The binder covers a face of the ribonuclease P protein component from Spirochaetaceae where a helix lies beside several strands and their adjoining loops. The surface mixes hydrophobic side chains with lysines and arginines. The binder is a nanobody, numbered sequentially along its chain rather than by an antibody scheme. All structures are computed, as is every verdict on whether binding rises, falls or holds; nothing is measured.

Target sequence: MKENLTKNERLGKKSDLNRIFANGNTSKCYGAKILFLKSSLTYSRFAITIVRKFGNAVERNYTKRIFREFFRKQKFSIKESYDIVFVVYPGDFSYQNRLEQFNLLIKRANLVKSH

Starting binder: QVQLQESGGGLVQAGGSLRLSCAASGTISEIGIAGWYRQAPGKEREFVATIITADNILYADSVKGRFTISRDNAKNTVYLQMNSLKPEDTAVYYCAVDDPDVPESTSIFDYWGQGTQVTVSS

Predicted complex (target, then binder):
């Protein structure tokens, strides 16, 4: 079985995004921001958005894909029951830079499981 | 230093329209996320609208279909078109913007305007 993010693990409903942007907690680093809020679900959901369009569609889709990959690979180390939005700024950032942004923001948000 | 100047508020009859503008000036080169919030007397500040990109816009249910947020990146200006206004829309309206060049924050928005009064009479 291929390990993809399920449809249920993606934030797509505008009402859920409204709740997060209205009431969510945030942390920011150079290049990216995280918004997060506790939910009533037994699993965490996430979305990636790009603040401004940069590059071409291939570059933007690649950026979204690598953030989905970061979450997928780490989801068992990330606390459950959160709605999480990554807001990604444009810039000349490598894959490793983006991974560091992801890891830093998850840590600052206290979303890493204790044990 | 960055300043946000709201304009376009005022008194309007129910059913009327207003267009708010929010111009960012100072040391901000580009606006990231932008939004509008409002606060009626005796109430907490509430979410009205957020624009992330032209294709990713969020509205509070109470204003959906009546209000439209937009922005002009060349002018570093954010707009709120308010149609079909109701007395319940009476509030001080605040714009807020995110600055991508601010490297650390615990708030969605880095700068807030001082507000513009909107009063809708019946």
């Amino acid at each position: 079985m291929k390990e993809n993010l399920t449809k249920n693990e993606r934030l797509g409903k505008k009402s859920d995004l409204n709740r997060i942007f209205a009431n969510g907690n945030t942390s920011k680093c150079y290049g990216a921001k995280i918004l997060f809020l506790k939910s009533s679900l037994t699993y965490s959901r996430f979305a990636i958005t790009i603040v401004r369009k940069f590059g071409n569609a291939v570059e933007r889709n690649y950026t979204k894909r690598i953030f989905r990959e970061f979450f997928r690979k780490q989801k068992f180390s990330i606390k459950e029951s959160y709605d999480i939005v990554f807001v990604v700024y444009p810039g000349d950032f490598s894959y490793q830079n983006r991974l560091e942004q992801f890891n830093l923001l998850i840590k600052r948000a206290n979303l890493v499981k204790s044990h | 230093q960055v300043q946000l100047q709201e304009s376009g508020g005022g008194l309007v009859q129910a059913g009327g329209s207003l267009r708010l503008s929010c111009a960012a000036s100072g040391t901000i080169s580009e606006i990231g996320i932008a939004g509008w919030y409002r606060q009626a007397p005796g109430k907490e500040r509430e979410f009205v609208a957020t624009i992330i990109t032209a294709d990713n816009i969020l509205y509070a249910d109470s204003v959906k279909g009546r209000f439209t947020i937009s922005r002009d990146n060349a002018k570093n200006t954010v707009y709120l078109q308010m149609n079909s206004l109701k007395p319940e829309d009476t509030a001080v309206y605040y714009c807020a913007v995110d600055d991508p060049d601010v490297p650390e924050s615990t708030s969605i928005f880095d700068y807030w305007g001082q507000g513009t009064q909107v009063t809708v009479s019946s």

At the start, the binder's CDR2 lies against target Leu17, Phe21, Thr49 and Val51, while CDR1 reaches target Arg52. In CDR3, Asp98, Glu104 and Asp110 form salt bridges with the target's basic residues. Every replacement below is made in the binder, and each design is built on and compared with the best design so far.

The first design combines Ile31 to Val with Pro103 to Thr, and predicted binding is unchanged. Val31 in CDR1 gains a backbone hydrogen bond to target Arg52, and Thr103 in CDR3 settles against target Tyr30, which proline only grazed. These contacts bring no net benefit, so the starting binder stays.

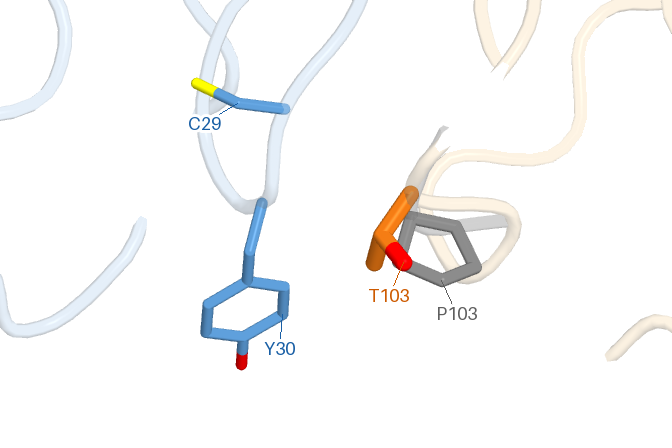
Pro103 to Thr beside target Cys29 and Tyr30, with the old side chain gray, the new one orange and target residues blue. Here and below, any dashes link polar atoms that lie close in one sampled model; the text goes by what most predictions agree on, which may be fewer bonds.

Thr53 to Leu, in CDR2, is predicted to impair binding. Threonine rests against target Val51, and leucine extends that contact to Arg52. The larger side chain may crowd this loop of the target, and it is dropped.

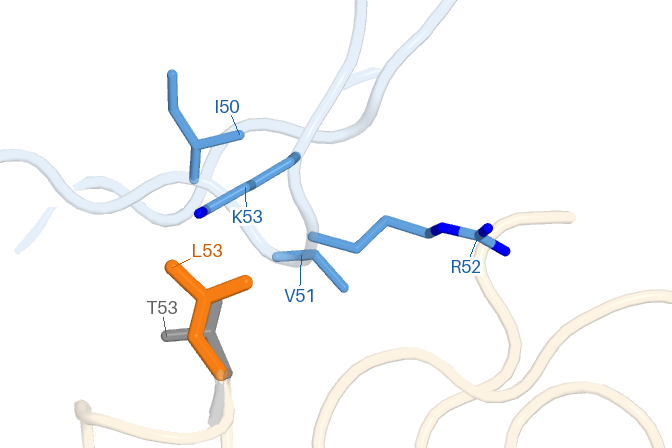
Thr53 to Leu with target Ile50, Val51, Arg52 and Lys53.

With Glu30 to Trp and Thr53 to Ser, the design is predicted to bind better. Position 30 gives up a salt bridge to target Arg52, but the broad indole ring lies against Arg52, Tyr89 and Pro90. Ser53 draws back from target Val51, and binder Asn73 now meets Arg52. Either replacement could be responsible, and both enter the best design so far.

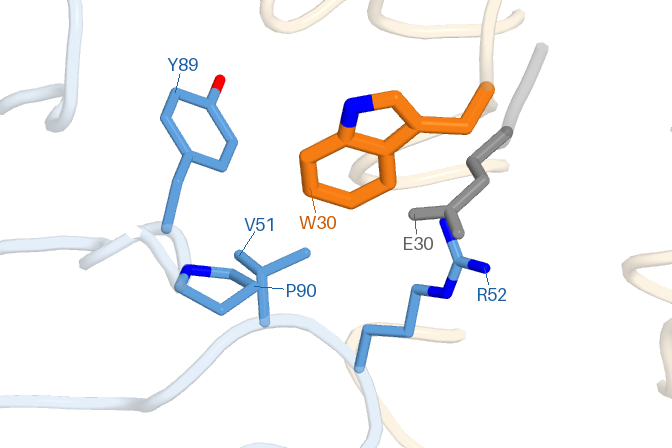
Glu30 to Trp with target Val51, Arg52, Tyr89 and Pro90.

Pairing Asp99 to Lys with Thr106 to Ala in CDR3 is computed to be unfavorable. Residue 99 keeps its backbone hydrogen bond to target Lys28, and residue 106 still only skims target Thr26. The contacts offer no explanation, though a new positive charge near Lys28 could be repelled. Neither is kept.

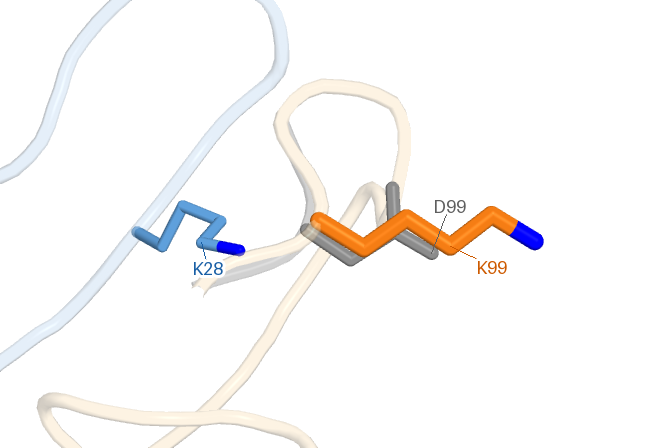
Asp99 to Lys beside target Lys28.

Tyr59 to Asp together with Asp99 to Thr leaves predicted binding about the same. Residue 59 in CDR2 bonds to target Asn18, and residue 99 to target Lys28, through backbone atoms that the new residues also supply. Binder Asp98 loses its salt bridge to Lys28 at no evident net cost. The pair is not adopted.

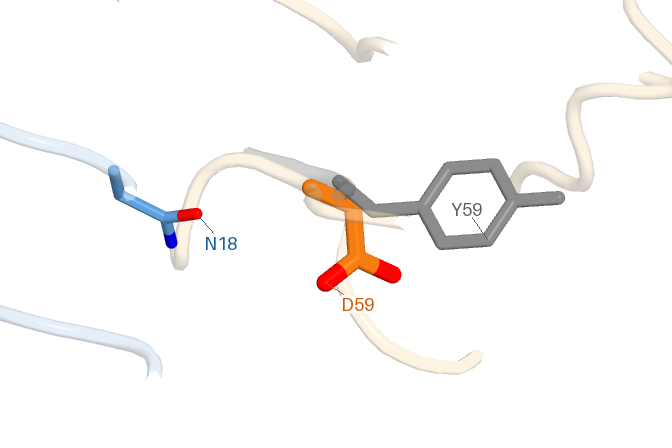
Tyr59 to Asp beside target Asn18.

Gly32 to Tyr, in CDR1, is expected to reduce affinity sharply. Where glycine makes little contact, tyrosine presses against target Val51, Tyr89 and Pro90. However, binder Trp30 loses Pro90, Asn73 loses Arg52 and Asp98 no longer nestles against Tyr89. The ring seems to displace its neighbors, and glycine stays.

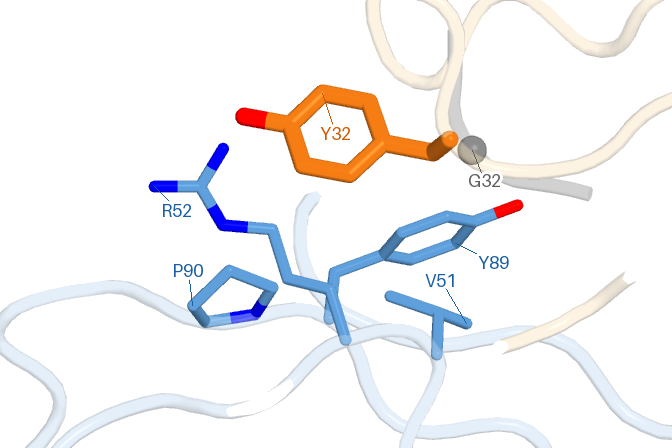
Gly32 to Tyr among target Val51, Arg52, Tyr89 and Pro90.

The design carrying Thr50 to Lys and Ser53 to Ile, both in CDR2, is predicted to bind much worse. Lys50 keeps threonine's contact with target Phe21 and adds a hydrogen bond to its backbone. Ile53 pushes against target Val51 and Arg52, as leucine did. Crowding there or a charge beside the Phe21 ring could be the cause, and both are discarded.

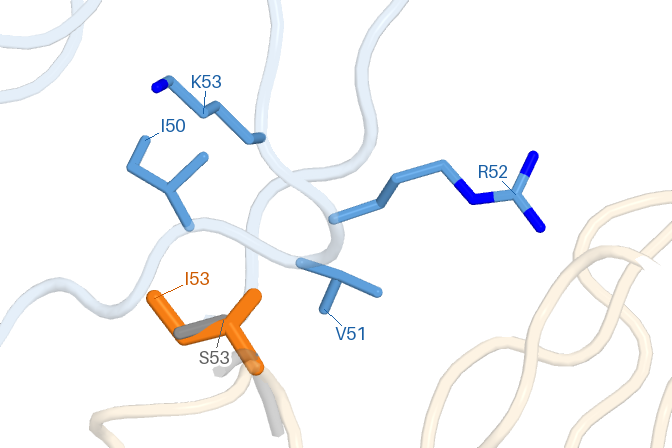
Ser53 to Ile with target Ile50, Val51, Arg52 and Lys53.

For Ile31 to Glu with Ser107 to Asn, predicted binding is reduced. Glu31 forms no salt bridge with nearby target Arg52, and Asn107 in CDR3 stays as loosely placed by target Thr26 and Lys33 as serine. Binder Trp30 loses Arg52 and Pro90, and Ile52 loses Val51, suggesting a disturbed fit around CDR1. The pair is set aside.

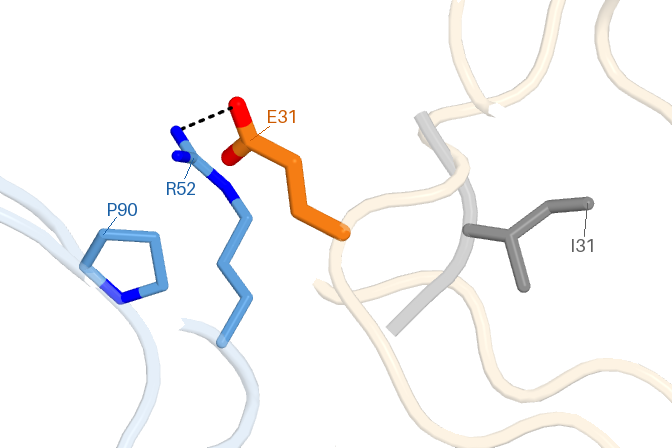
Ile31 to Glu near target Arg52 and Pro90, with the old binder laid onto the new pose.

Glu104 to Ser plus Thr106 to Asn has little effect on predicted binding. Serine gives up the salt bridge to target Arg108, while Asn106 only brushes target Thr26 and Ser27. That bridge appears dispensable, perhaps because water competes for both charges. The best design so far stands.

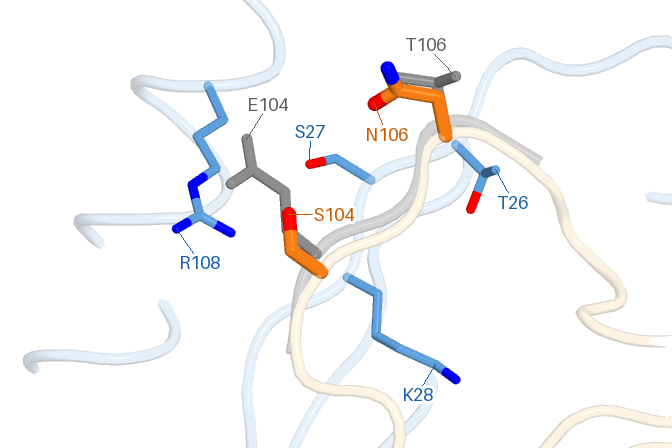
Glu104 to Ser and Thr106 to Asn with target Thr26, Ser27, Lys28 and Arg108.

Combining Ile52 to Thr with Asp110 to Pro is computed to be strongly unfavorable. In CDR2, Ile52 lies against target Phe21, Thr49 and Val51 and shares a backbone hydrogen bond with Arg52; in CDR3, Asp110 pairs with target Lys28. The altered binder cannot be placed reliably, so its contacts are unknown. Lost hydrophobic surface, a lost charge or proline's rigidity could each contribute, and neither replacement is retained.

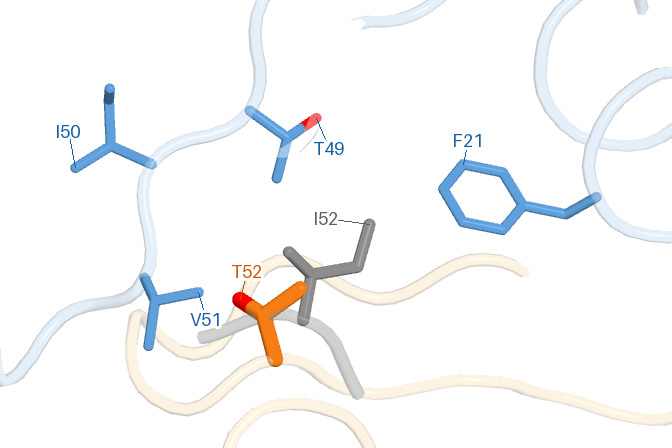
Ile52 to Thr with target Phe21, Thr49, Ile50 and Val51.

Ile33 to Met, in CDR1, is expected to enhance affinity. Isoleucine sits just short of target Phe21, Lys33 and Val87, whereas the longer, flexible methionine reaches them, apparently filling spare room. Framework Tyr37 of the binder also gains a hydrogen bond to the Phe21 backbone. Met33 joins the best design so far.

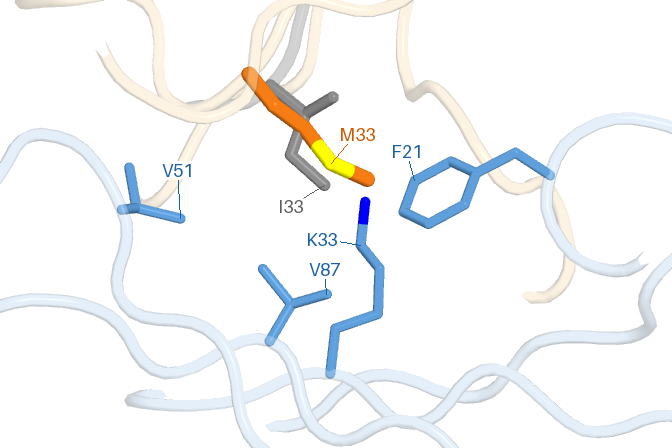
Ile33 to Met among target Phe21, Lys33, Val51 and Val87.

With Ser107 to Leu, predicted binding holds steady. Leucine, like serine, remains at the fringe of target Thr26 and appears to find little to bury itself against. Binder Met33 slips from target Val87, and serine is kept.

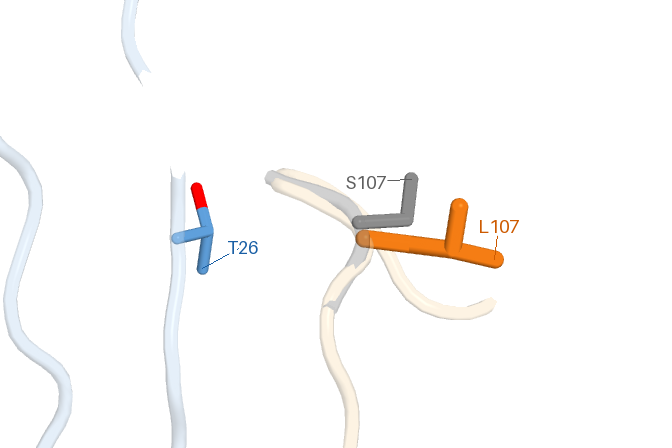
Ser107 to Leu beside target Thr26.

Ile52 to Phe accompanied by Ile108 to Tyr is predicted to bind worse. Phe52 adds target Val87 but loses the backbone hydrogen bond to Arg52. Tyr108 in CDR3 keeps isoleucine's contacts with target Phe21 and Leu35, adds Gly24 and Thr26, and hydrogen-bonds to the backbone of Ile20 and Phe21. Binder Trp30 shifts from Arg52 to Lys53, and Asn56 loses its bond to Thr49. The added bulk may unsettle the fit, though either ring could be the cause. Both are left behind.

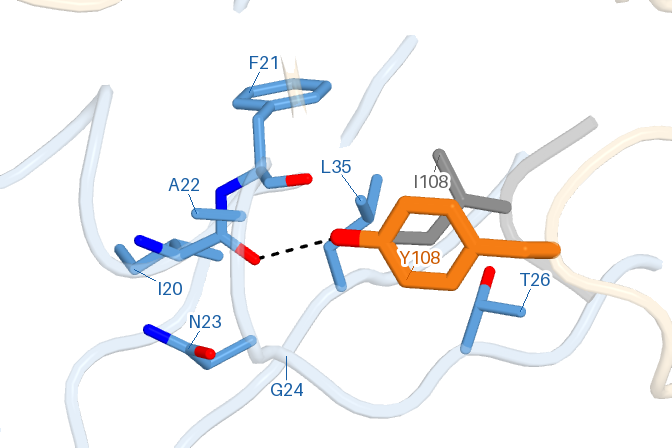
Ile108 to Tyr with target Ile20, Phe21, Ala22, Asn23, Gly24, Thr26 and Leu35.

Ser53 to Gly and Leu58 to Val, both in CDR2, are computed to be neutral together. Glycine loosens the contact with target Arg52. Valine trades target Lys14 for Asn18 while still covering Leu17 and Phe21, which may be why the smaller side chain suffices. Neither goes forward.

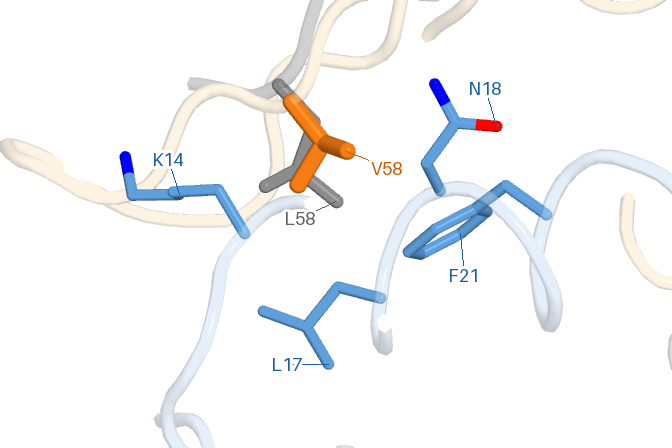
Leu58 to Val against target Lys14, Leu17, Asn18 and Phe21.

After Trp30 to Arg and Val102 to Asn, predicted binding is essentially unchanged. Arg30 largely withdraws from target Val51, Arg52 and Pro90, while Asn102 in CDR3 preserves the backbone bond to target Lys28. Binder Glu104 loses target Arg108, but Pro103 gains Cys29 and Phe109 gains Phe21. Tryptophan thus seems nonessential, unless those gains mask its loss. The best design so far remains.

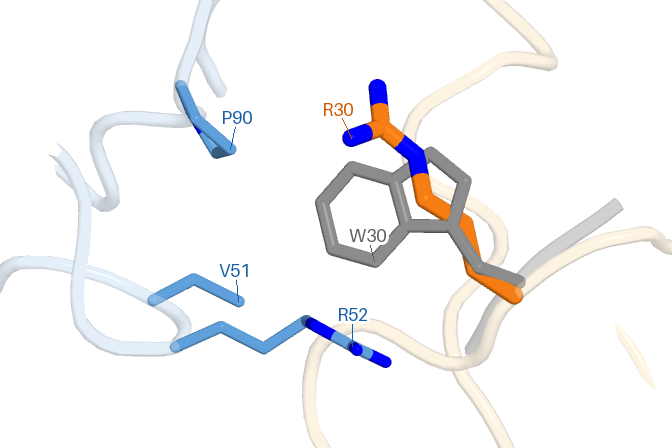
Trp30 to Arg near target Val51, Arg52 and Pro90.

Thr106 to His makes no appreciable difference to predicted binding. Threonine and histidine both hover at the edge of target Thr26, suggesting that this side chain contributes little. Threonine stays.

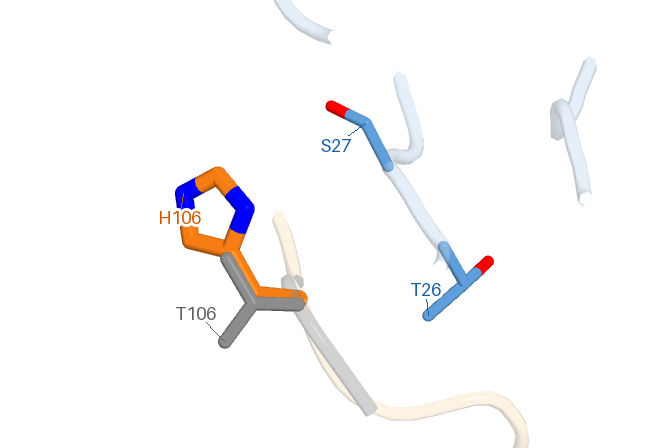
Thr106 to His near target Thr26 and Ser27.

Leu58 to Phe is computed to be neutral. The ring keeps target Lys14, Leu17 and Phe21 and adds Asn18. Meanwhile binder Tyr37 and Thr50 lose Phe21, and Phe47 loses Asn18, so gains and losses may cancel. Leucine is retained.

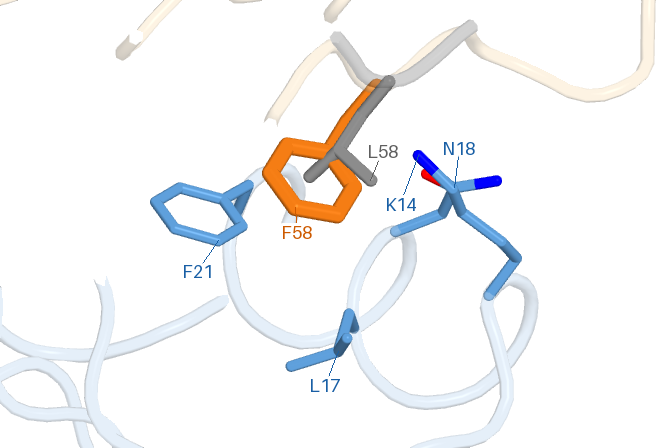
Leu58 to Phe against target Lys14, Leu17, Asn18 and Phe21.

Asn56 to Phe with Ile108 to Phe is predicted to improve binding. In CDR2, Phe56 exchanges a hydrogen bond to target Thr49 for a largely hydrophobic bed of Leu17, Phe21, Thr49 and Val85. Phe108 spreads from target Phe21 and Leu35 onto Ile20, Gly24 and Asn25, keeping its backbone bond to Lys33. Binder Met33 shifts from Phe21 and Val87 to Leu35. Fuller burial of the patch around Phe21 plausibly explains the gain, and both replacements enter the best design so far.

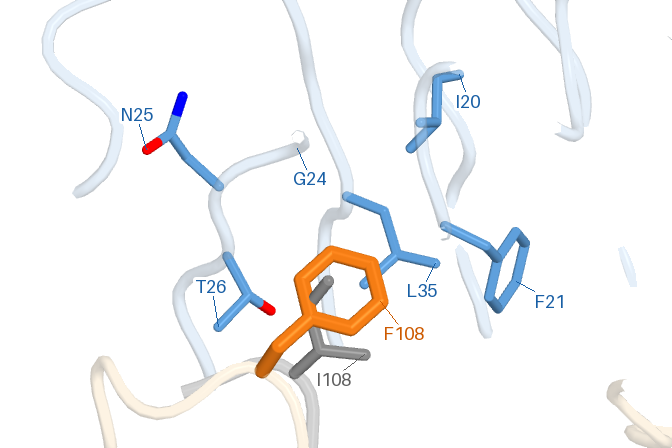
Ile108 to Phe with target Ile20, Phe21, Gly24, Asn25, Thr26 and Leu35.

Phe56 to Leu alongside Pro103 to Met is expected to reduce affinity. Leucine holds only target Thr49, letting go of Leu17, Phe21 and Val85. Met103 reaches target Tyr30, while binder Val102 loses its backbone bond to Lys28. Since threonine at 103 appeared tolerated, the missing ring is the likelier cause, though it is not isolated. Neither is kept.

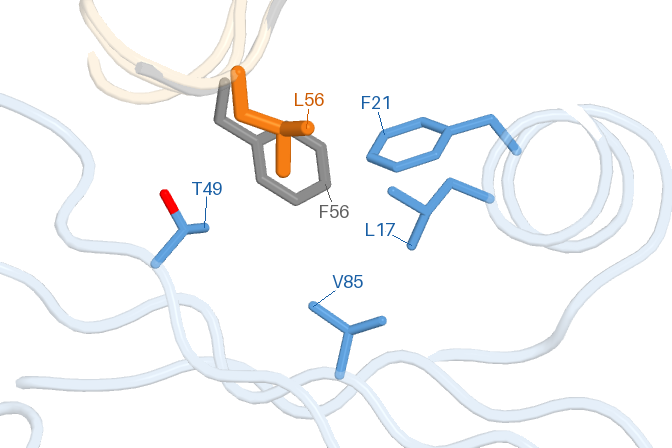
Phe56 to Leu with target Leu17, Phe21, Thr49 and Val85.

The best design overall carries Glu30 to Trp, Ile33 to Met, Thr53 to Ser, Asn56 to Phe and Ile108 to Phe. It is predicted to bind far better than the starting binder, with a confidently modelled interface.

Final binder: QVQLQESGGGLVQAGGSLRLSCAASGTISWIGMAGWYRQAPGKEREFVATIISADFILYADSVKGRFTISRDNAKNTVYLQMNSLKPEDTAVYYCAVDDPDVPESTSFFDYWGQGTQVTVSS

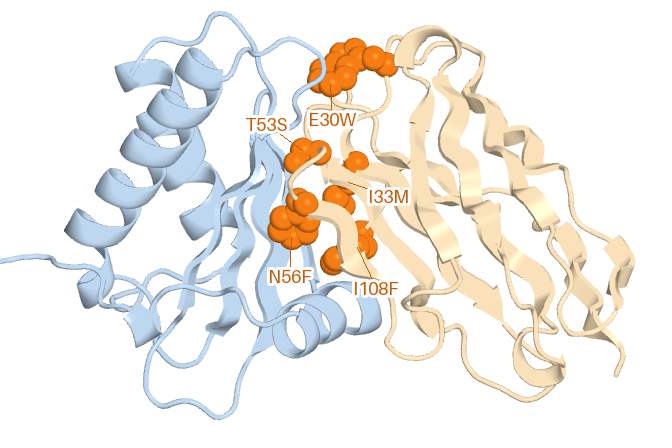
The whole final complex, with the target pale blue, the binder pale orange and side chains that differ from the start as orange spheres.

The predictions favor a binder that covers the hydrophobic patch around target Phe21, including Leu17, Leu35, Val85 and Val87. They favor methionine at binder position 33, the only gain traced to a single replacement, and phenylalanines at 56 and 108 as a pair. Isoleucine is the best-supported choice at 52, while 58 accepts hydrophobic side chains of varied size. Near target Val51 and Arg52, the models prefer glycine at 32 and a small residue at 53; tryptophan fits at 30 but may not be required.

In CDR3, the favored design keeps Asp98 and Asp110 facing the target's lysines, although the salt bridge from Glu104 looks optional and positions 106 and 107 offer little to gain. The predictions argue against bulk at 32 or 53 and, less certainly because they come with other replacements, against glutamate at 31, lysine at 50 or 99, and proline at 110. Extra contacts count for little when they cost neighboring residues theirs.